The target was a histidine phosphatase family protein from Alphaproteobacteria.

Target sequence: MKTLLLLRHAKSDWSDGSLNDKHRPLGPRGRYAAPMMGSYMKSQNYAPQLILCSSARRTTETLDLIKPFLRADAQLRYEDALYLAEPEQLLERLNWIDDEVASAMLIGHNPGMEQLAHLLARAPKSAQEKLRNAQMAEKFPTAALAVLTFQAETWGELRPGKGALVDFMRPKDLDGVESD

Starting minibinder sequence: SALSADEEEDDRRWRLRVLMRKEVQYVRKRYGAGSRLARRLKALYERYAGGDAETLERVLAEIRRLREAAEQ

Predicted complex (target, then binder):
């Protein structure tokens, strides 16, 4: 079984219009939401062994704020190719994960992140899975976390429509604060 | 369920890409990801992965031939 965590970066600061997009930092709401999502991941025992992070400032800052809640020996990979990547490019990257990795997290950007989550999700089999899919279809906001599991033995066998959506969590579901 | 011709082609292309990645990952593990052989096989995959199933079959056969030759 392979476990995939999909995390959209936390809310950016848009107050400085002169910044290059890739260098845009987290705003105050994002800096609040990221540790809250990290604490949630710890409470659920989500401990990815590998973290693939876009090299953008908002994604790397999101990871910095979550990292204290994750396993200390997680392998961290910062990759330019994940910046604003299309869902097919993201899936291709996942297909190259070393098969010894049981759980991985991808930290990236919309629309690619939400499109990837919808591409991978299977038709729901329970009322709970159906509810999670409906919430995800409504909106994939900043700092949202989707957790998918696959019966595949290798990451190279990950394919569209085969992931079970076992969790979908948003900052607003933890304390009512809207993230985007 | 009955697949359309396009769905059958997409499924076959996906299966062939899985086999190609498996061959490349084997070589990367055995000879190192930076090795000349691993880089060559990865480049063949990247060049042709968007191709039709007939193209992918030919490229997979070439990848396997190169791997087998290196093991002799």
């Amino acid at each position: 079984m392979k476990t995939l965590l999909l995390l959209r970066h936390a809310k950016s600061d848009w107050s400085d219009g002169s910044l290059n997009d890739k260098h845009r930092p987290l705003g105050p709401r994002g800096r609040y939401a990221a540790p809250m999502m990290g604490s949630y991941m710890k409470s659920q025992n989500y401990a990815p062994q590998l973290i693939l992070c876009s090299s953008a400032r908002r994604t790397t800052e999101t990871l910095d704020l979550i990292k204290p809640f994750l396993r200390a020996d997680a392998q961290l990979r910062y990759e330019d190719a994940l910046y604003l990547a299309e869902p097919e490019q993201l899936l291709e990257r996942l297909n190259w994960i070393d098969d010894e990795v049981a759980s991985a997290m991808l930290i990236g950007h919309n629309p690619g992140m939400e499109q990837l989550a919808h591409l991978l999700a299977r038709a729901p089999k329970s009322a709970q899975e159906k509810l999670r899919n409906a919430q995800m279809a409504e909106k994939f906001p900043t700092a949202a976390l989707a957790v998918l599991t696959f019966q595949a033995e290798t990451w190279g066998e990950l394919r569209p429509g085969k992931g079970a959506l076992v969790d979908f969590m948003r900052p607003k579901d933890l304390d009512g604060v809207e993230s985007d | 369920s009955a697949l359309s011709a396009d769905e059958e082609e997409d499924d076959r292309r996906w299966r062939l890409r899985v086999l190609m990645r498996k061959e490349v990952q084997y070589v990367r593990k055995r000879y190192g990801a930076g090795s000349r052989l691993a880089r060559r096989l990865k480049a063949l995959y990247e060049r042709y992965a968007g191709g039709d199933a007939e193209t992918l079959e030919r490229v997979l056969a070439e990848i396997r031939r190169l791997r087998e030759a290196a093991e002799q």

Nothing here was measured in the lab; all structures and binding effects are computational predictions.

The first mutant of the binder, R21K+V24A, was predicted to impair binding severely. In the starting design, R21 on helix 1 formed a salt bridge with the target's E92, lay against its N95 and W96, and hydrogen-bonded to the backbone of its G156. The binder's V24 also touched target W96. The mutant could not be placed reliably on the target. Lysine lacks arginine's broad, flat tip and alanine offers less surface than valine, so either mutation could have contributed. The starting design remained the incumbent, the best so far.

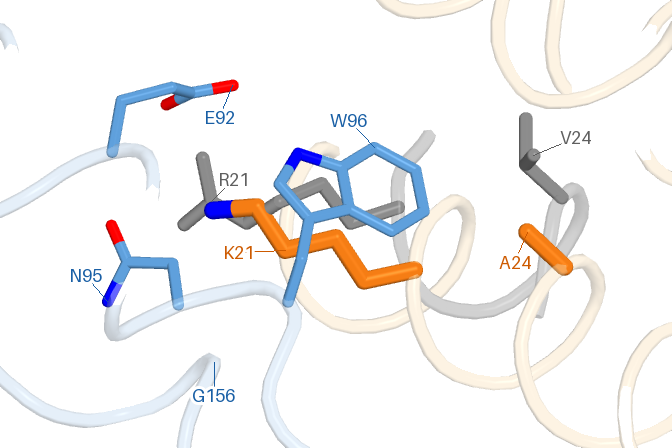
R21K+V24A, with old side chains in gray, new ones in orange, and target residues E92, N95, W96 and G156 in blue. Dashes in these pictures mark polar contacts in a single prediction; only those that persist from model to model count as bonds in the text.

W14R+V24M+K42V was a far poorer predicted binder. W14, on helix 1, had rested against the target's E157 and R159, while V24 and helix 2's K42 met the target's W96. No dependable binding arrangement emerged for the mutant. Putting a positive charge beside target R159 may have been costly, but the two changes around target W96 prevented a clean attribution.

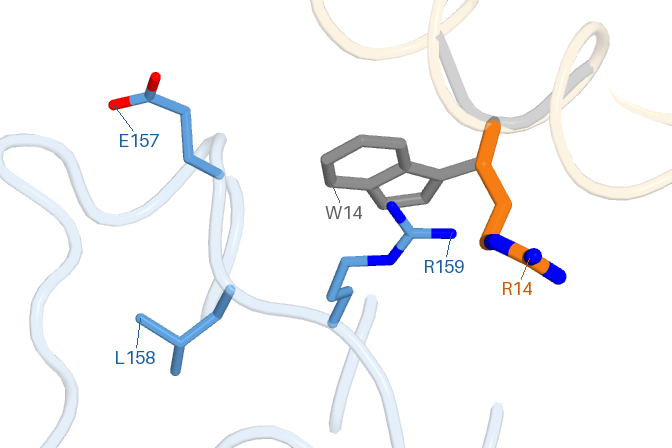
W14R, overlaid on the earlier design's pose, with target residues E157, L158 and R159.

With R15N+Q25I, predicted binding was weaker. Position 15 on helix 1 made no lasting contact as either residue. Further along that helix, I25 still leaned on the target's W96 but could not reproduce glutamine's hydrogen bond to that residue's backbone. The missing bond was the likelier cause, although the mutations were not tested apart.

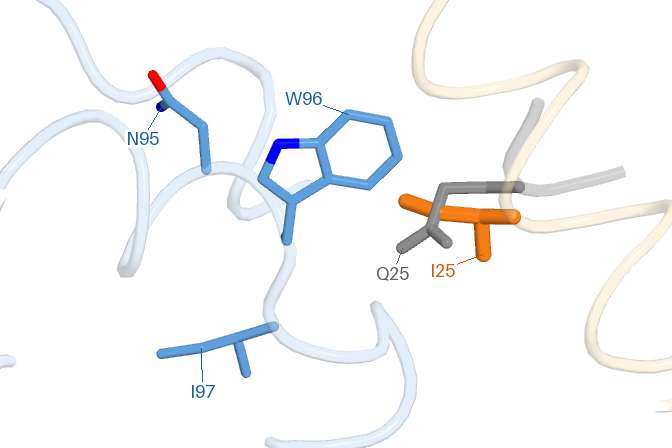
Q25I beside the target's N95, W96 and I97.

D11P+K42E was computed to be unfavorable. D11, on helix 1, had formed a salt bridge with the target's R159, and K42 had touched its W96; neither replacement kept a steady contact. The binder shifted, bringing its R28 against target W96. Proline may have disturbed the helix, and the charge reversal at position 42 may have added to the cost.

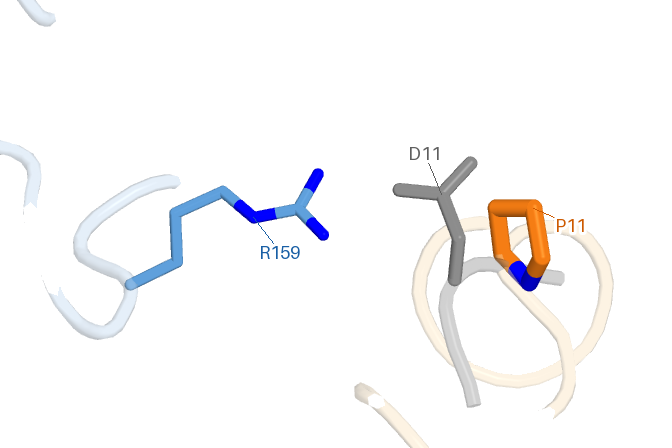
D11P and the target's R159.

D11F alone was predicted to improve binding, and this mutant became the incumbent. The salt bridge to target R159 gave way to a phenylalanine that only grazed that residue. Such light contact did not explain the gain, but the result showed that this salt bridge was dispensable, making its loss an unlikely sole cause of the previous setback.

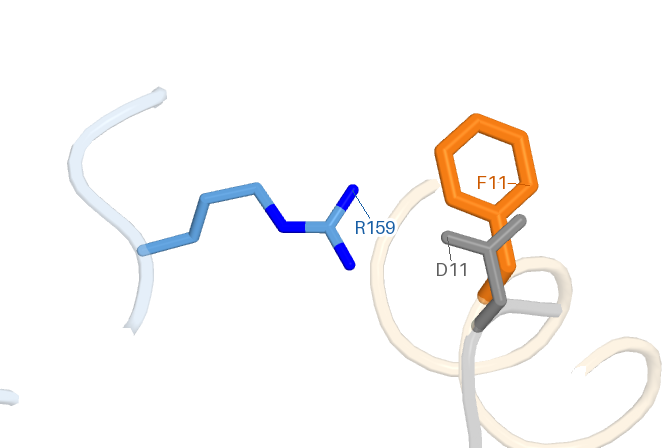
D11F next to the target's R159.

On the new background, R21T+K29A made predicted binding much weaker. Threonine was probably too short to maintain R21's network with the target's E92, N95, W96 and G156. Alanine, also on helix 1, removed the salt bridge that K29 made with target E100 in the incumbent. The mutant had no trustworthy placement, and the two losses could not be separated.

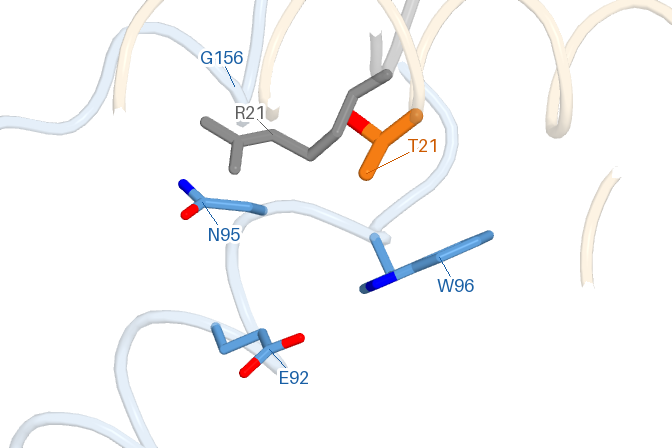
R21T among target residues E92, N95, W96 and G156.

R21I+K42R+A49K was a better predicted binder, and all three mutations were carried forward. I21 gave up arginine's polar contacts but kept a hydrophobic surface against the target's W96, which R42 touched as lysine had. In a binder loop, the previously unengaged position 49 now supplied a salt bridge to target E92. The gain came even though the binder's E46 now sat near that same negative charge.

One reading is that R21's work had been divided, with isoleucine covering the tryptophan ring and K49 pairing with the acid. That would fit the earlier position 21 mutants, which lacked K49, though no single mutation could be credited.

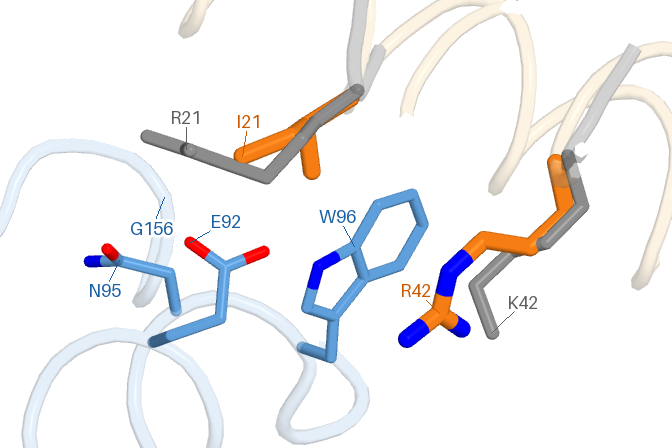
R21I+K42R with the target's E92, N95, W96 and G156.

W14E+V24K+R42W was computed to be highly unfavorable. It exchanged the ring lying against the target's E157 and R159 for an acid, put a charge where valine had met target W96, and placed a bulky ring where R42 had touched that same residue. No reliable complex was obtained, and any of these changes could have spoiled the fit.

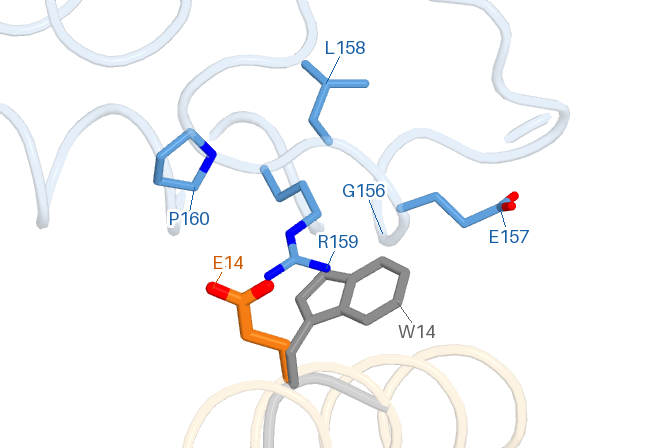
W14E, superimposed on the earlier design's pose, with target residues G156 through P160.

Predicted binding was also far weaker for F11Y+R17Y+Y45K. F11 had only brushed target R159, but the other two positions engaged the target's E92: R17 through a salt bridge from helix 1, and Y45 through a hydrogen bond from helix 2. Y45 also nestled against target E92 and W96. The mutant's position was left uncertain, plausibly because those partners of the target's acid were replaced together.

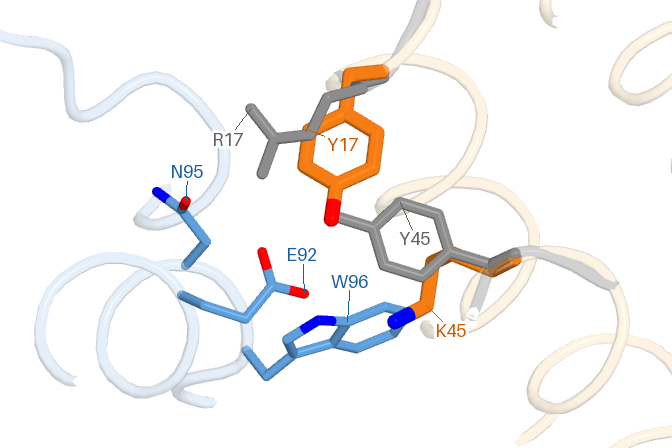
R17Y+Y45K, laid over the earlier design's pose, with target residues E92, N95 and W96.

W14H by itself was predicted to impair binding greatly. Histidine still reached the target's R159 but no longer lay against its E157. Tryptophan's double ring can cover the carbon-rich stems of both charged side chains, and the smaller, more polar histidine probably covered them less well.

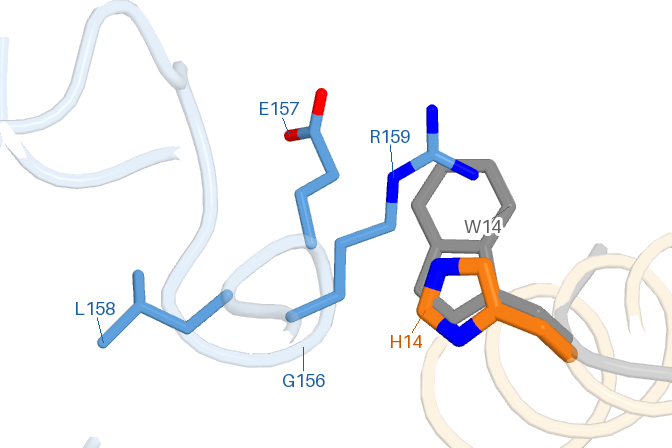
W14H alongside the target's G156, E157, L158 and R159.

F11E+G51Q was computed to be favorable and became the incumbent. Glutamate restored a salt bridge to the target's R159, while loop position 51 had no persistent contact before or after. Since aspartate at position 11 had fared worse than phenylalanine, charge alone was an incomplete explanation. Glutamate's longer reach may have suited the pairing, but the background had changed, and G51Q could have helped indirectly.

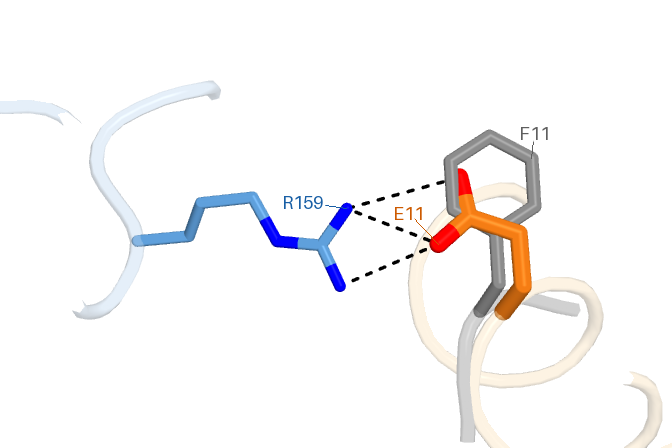
F11E and target residue R159.

E8A left predicted binding essentially unchanged and was not kept. Neither glutamate nor alanine at this early helix 1 position engaged the target steadily, consistent with a site outside the interface.

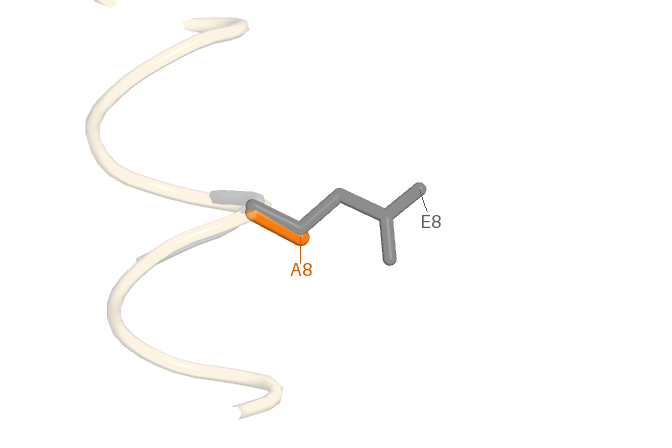
E8A, with no target residue near enough to be drawn.

K29R+R42M was a poorer predicted binder. Position 29 traded a glancing contact with the target's E100 for one with its D98, and M42 still met target W96. Elsewhere, the binder's W14 lost target E157 and picked up P160, while its I21 lost a contact it had with target G156. These rearrangements may have mattered more than the local changes, but could not be traced to either mutation.

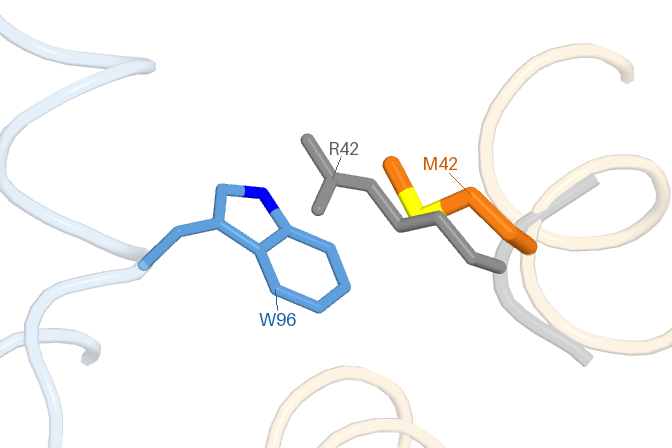
R42M beside the target's W96.

For W14H+R28Q, predicted binding was much weaker. R28, on helix 1, had no stable target contact in the incumbent, whereas W14 lay across the target's E157 and R159. The mutant found no convincing placement, and the earlier single mutation made W14H the main suspect.

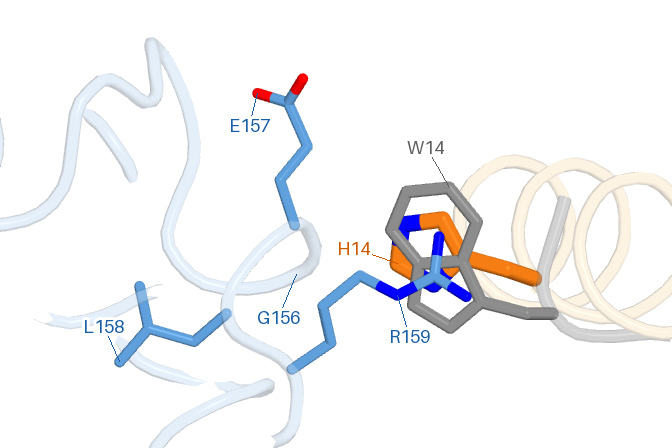
W14H from W14H+R28Q, with target residues G156 through R159.

W14H+V27A was likewise computed to be strongly unfavorable. The binder's V27, also on helix 1, had not been holding the target, and again no binding arrangement was dependable. Losing tryptophan's coverage of target E157 and R159 was probably enough to account for this.

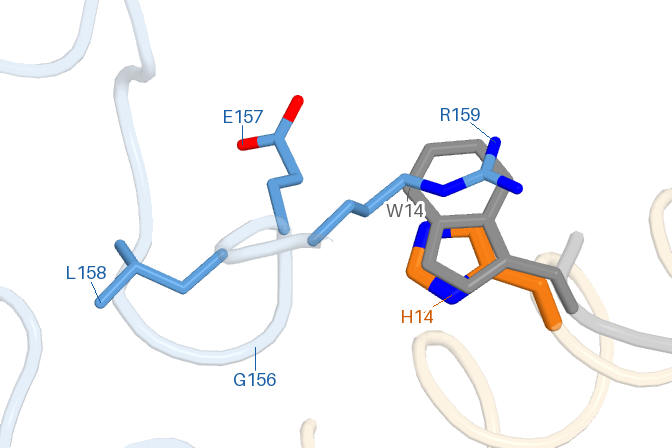
W14H from W14H+V27A, with target residues G156 through R159.

W14H alone, now on the incumbent carrying E11 and Q51, gave a far poorer predicted binder. This time the complex could not be modelled with confidence. Having glutamate available to pair with target R159 evidently did not make up for the missing tryptophan.

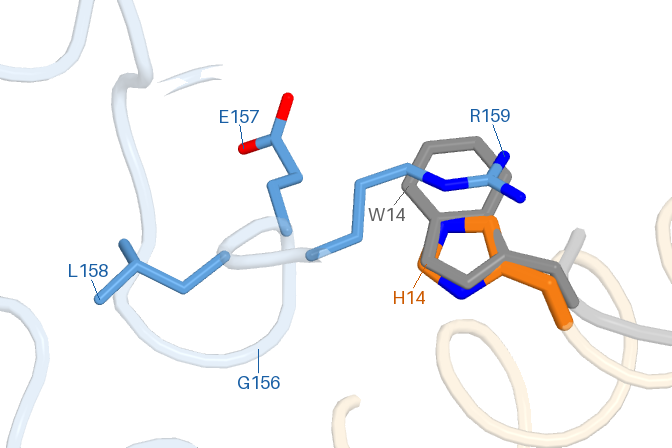
The single mutation W14H near the target's G156, E157, L158 and R159.

Y45N was predicted to impair binding sharply. Asparagine still touched the target's W96, but lost both the hydrogen bond and the close packing with target E92. Although asparagine can form hydrogen bonds, it presumably lacked the length and ring surface that let tyrosine span both target residues from helix 2.

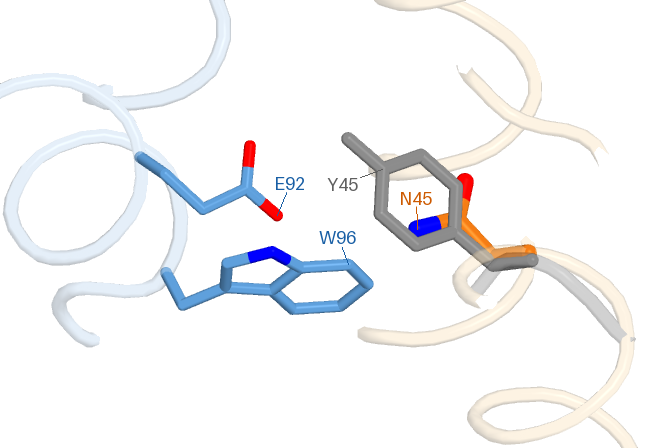
Y45N with the target's E92 and W96.

S4T+W14H+E57R had far weaker predicted binding. Position 4 on helix 1 and position 57 on helix 3 stayed out of steady contact, and here H14 did meet both E157 and R159 of the target. The binder's K29 gained a salt bridge to target D98, but I21 lost target G156, and Q25 lost a hydrogen bond to the backbone of target I97. Together with the other W14H mutants, this suggested that touching the same residues could not substitute for tryptophan's larger surface.

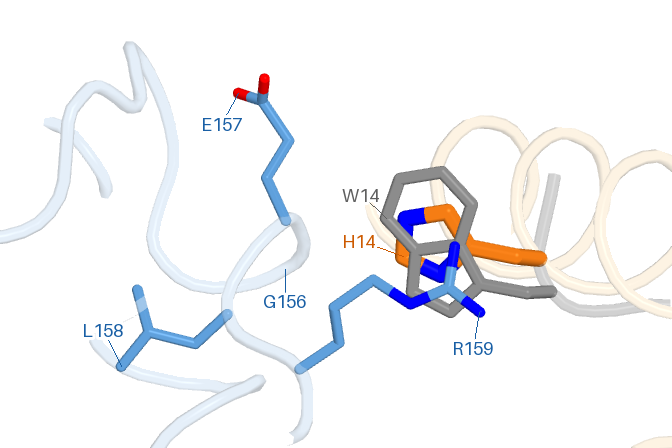
W14H from S4T+W14H+E57R, with target residues G156 through R159.

The best design overall was therefore the one produced by F11E+G51Q, which differed from the start by D11E+R21I+K42R+A49K+G51Q. Its predicted binding was far stronger than the starting design's, and its interface was modelled with confidence.

Final sequence: SALSADEEEDERRWRLRVLMIKEVQYVRKRYGAGSRLARRLRALYERYKGQDAETLERVLAEIRRLREAAEQ

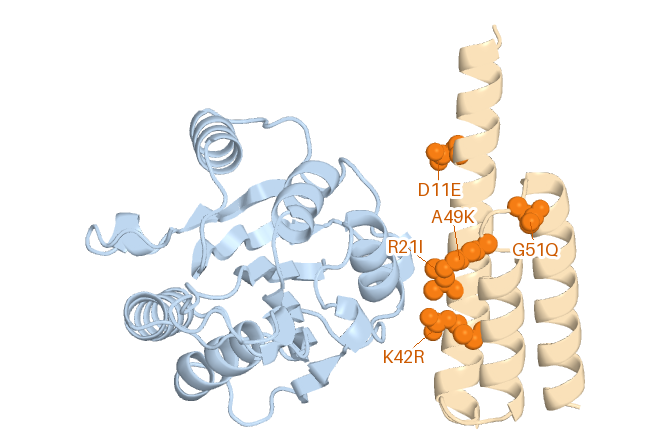
The final complex, with the target in pale blue, the binder in pale orange, and side chains that differ from the start as orange spheres.

For this target, the predictions favor a binder that surrounds the target's W96. In the best design, hydrophobic I21 and V24 did so from helix 1, and R42 and Y45 from helix 2. The binder's Q25 added hydrogen bonds to the backbone of target W96 and I97, which argues for keeping a polar amide there.

The target's E92 appears to want positive charges and a hydrogen-bond donor with reach, supplied by the binder's R17, K49 and Y45, with R17 also bonding to target N95. Tyrosine at position 45 has the most direct support. Against the target's E157 and R159, the predictions strongly favor tryptophan at binder position 14, with V18 lying beside it on target E157. Binder position 11 is more permissive: phenylalanine and glutamate each appeared in an improved design.

The predictions argue most clearly against replacing the binder's W14, even with aromatic histidine, or shortening its Y45. Evidence from combined mutations also counsels against changing V24, putting proline in helix 1, or removing R21 without giving the target's E92 another partner.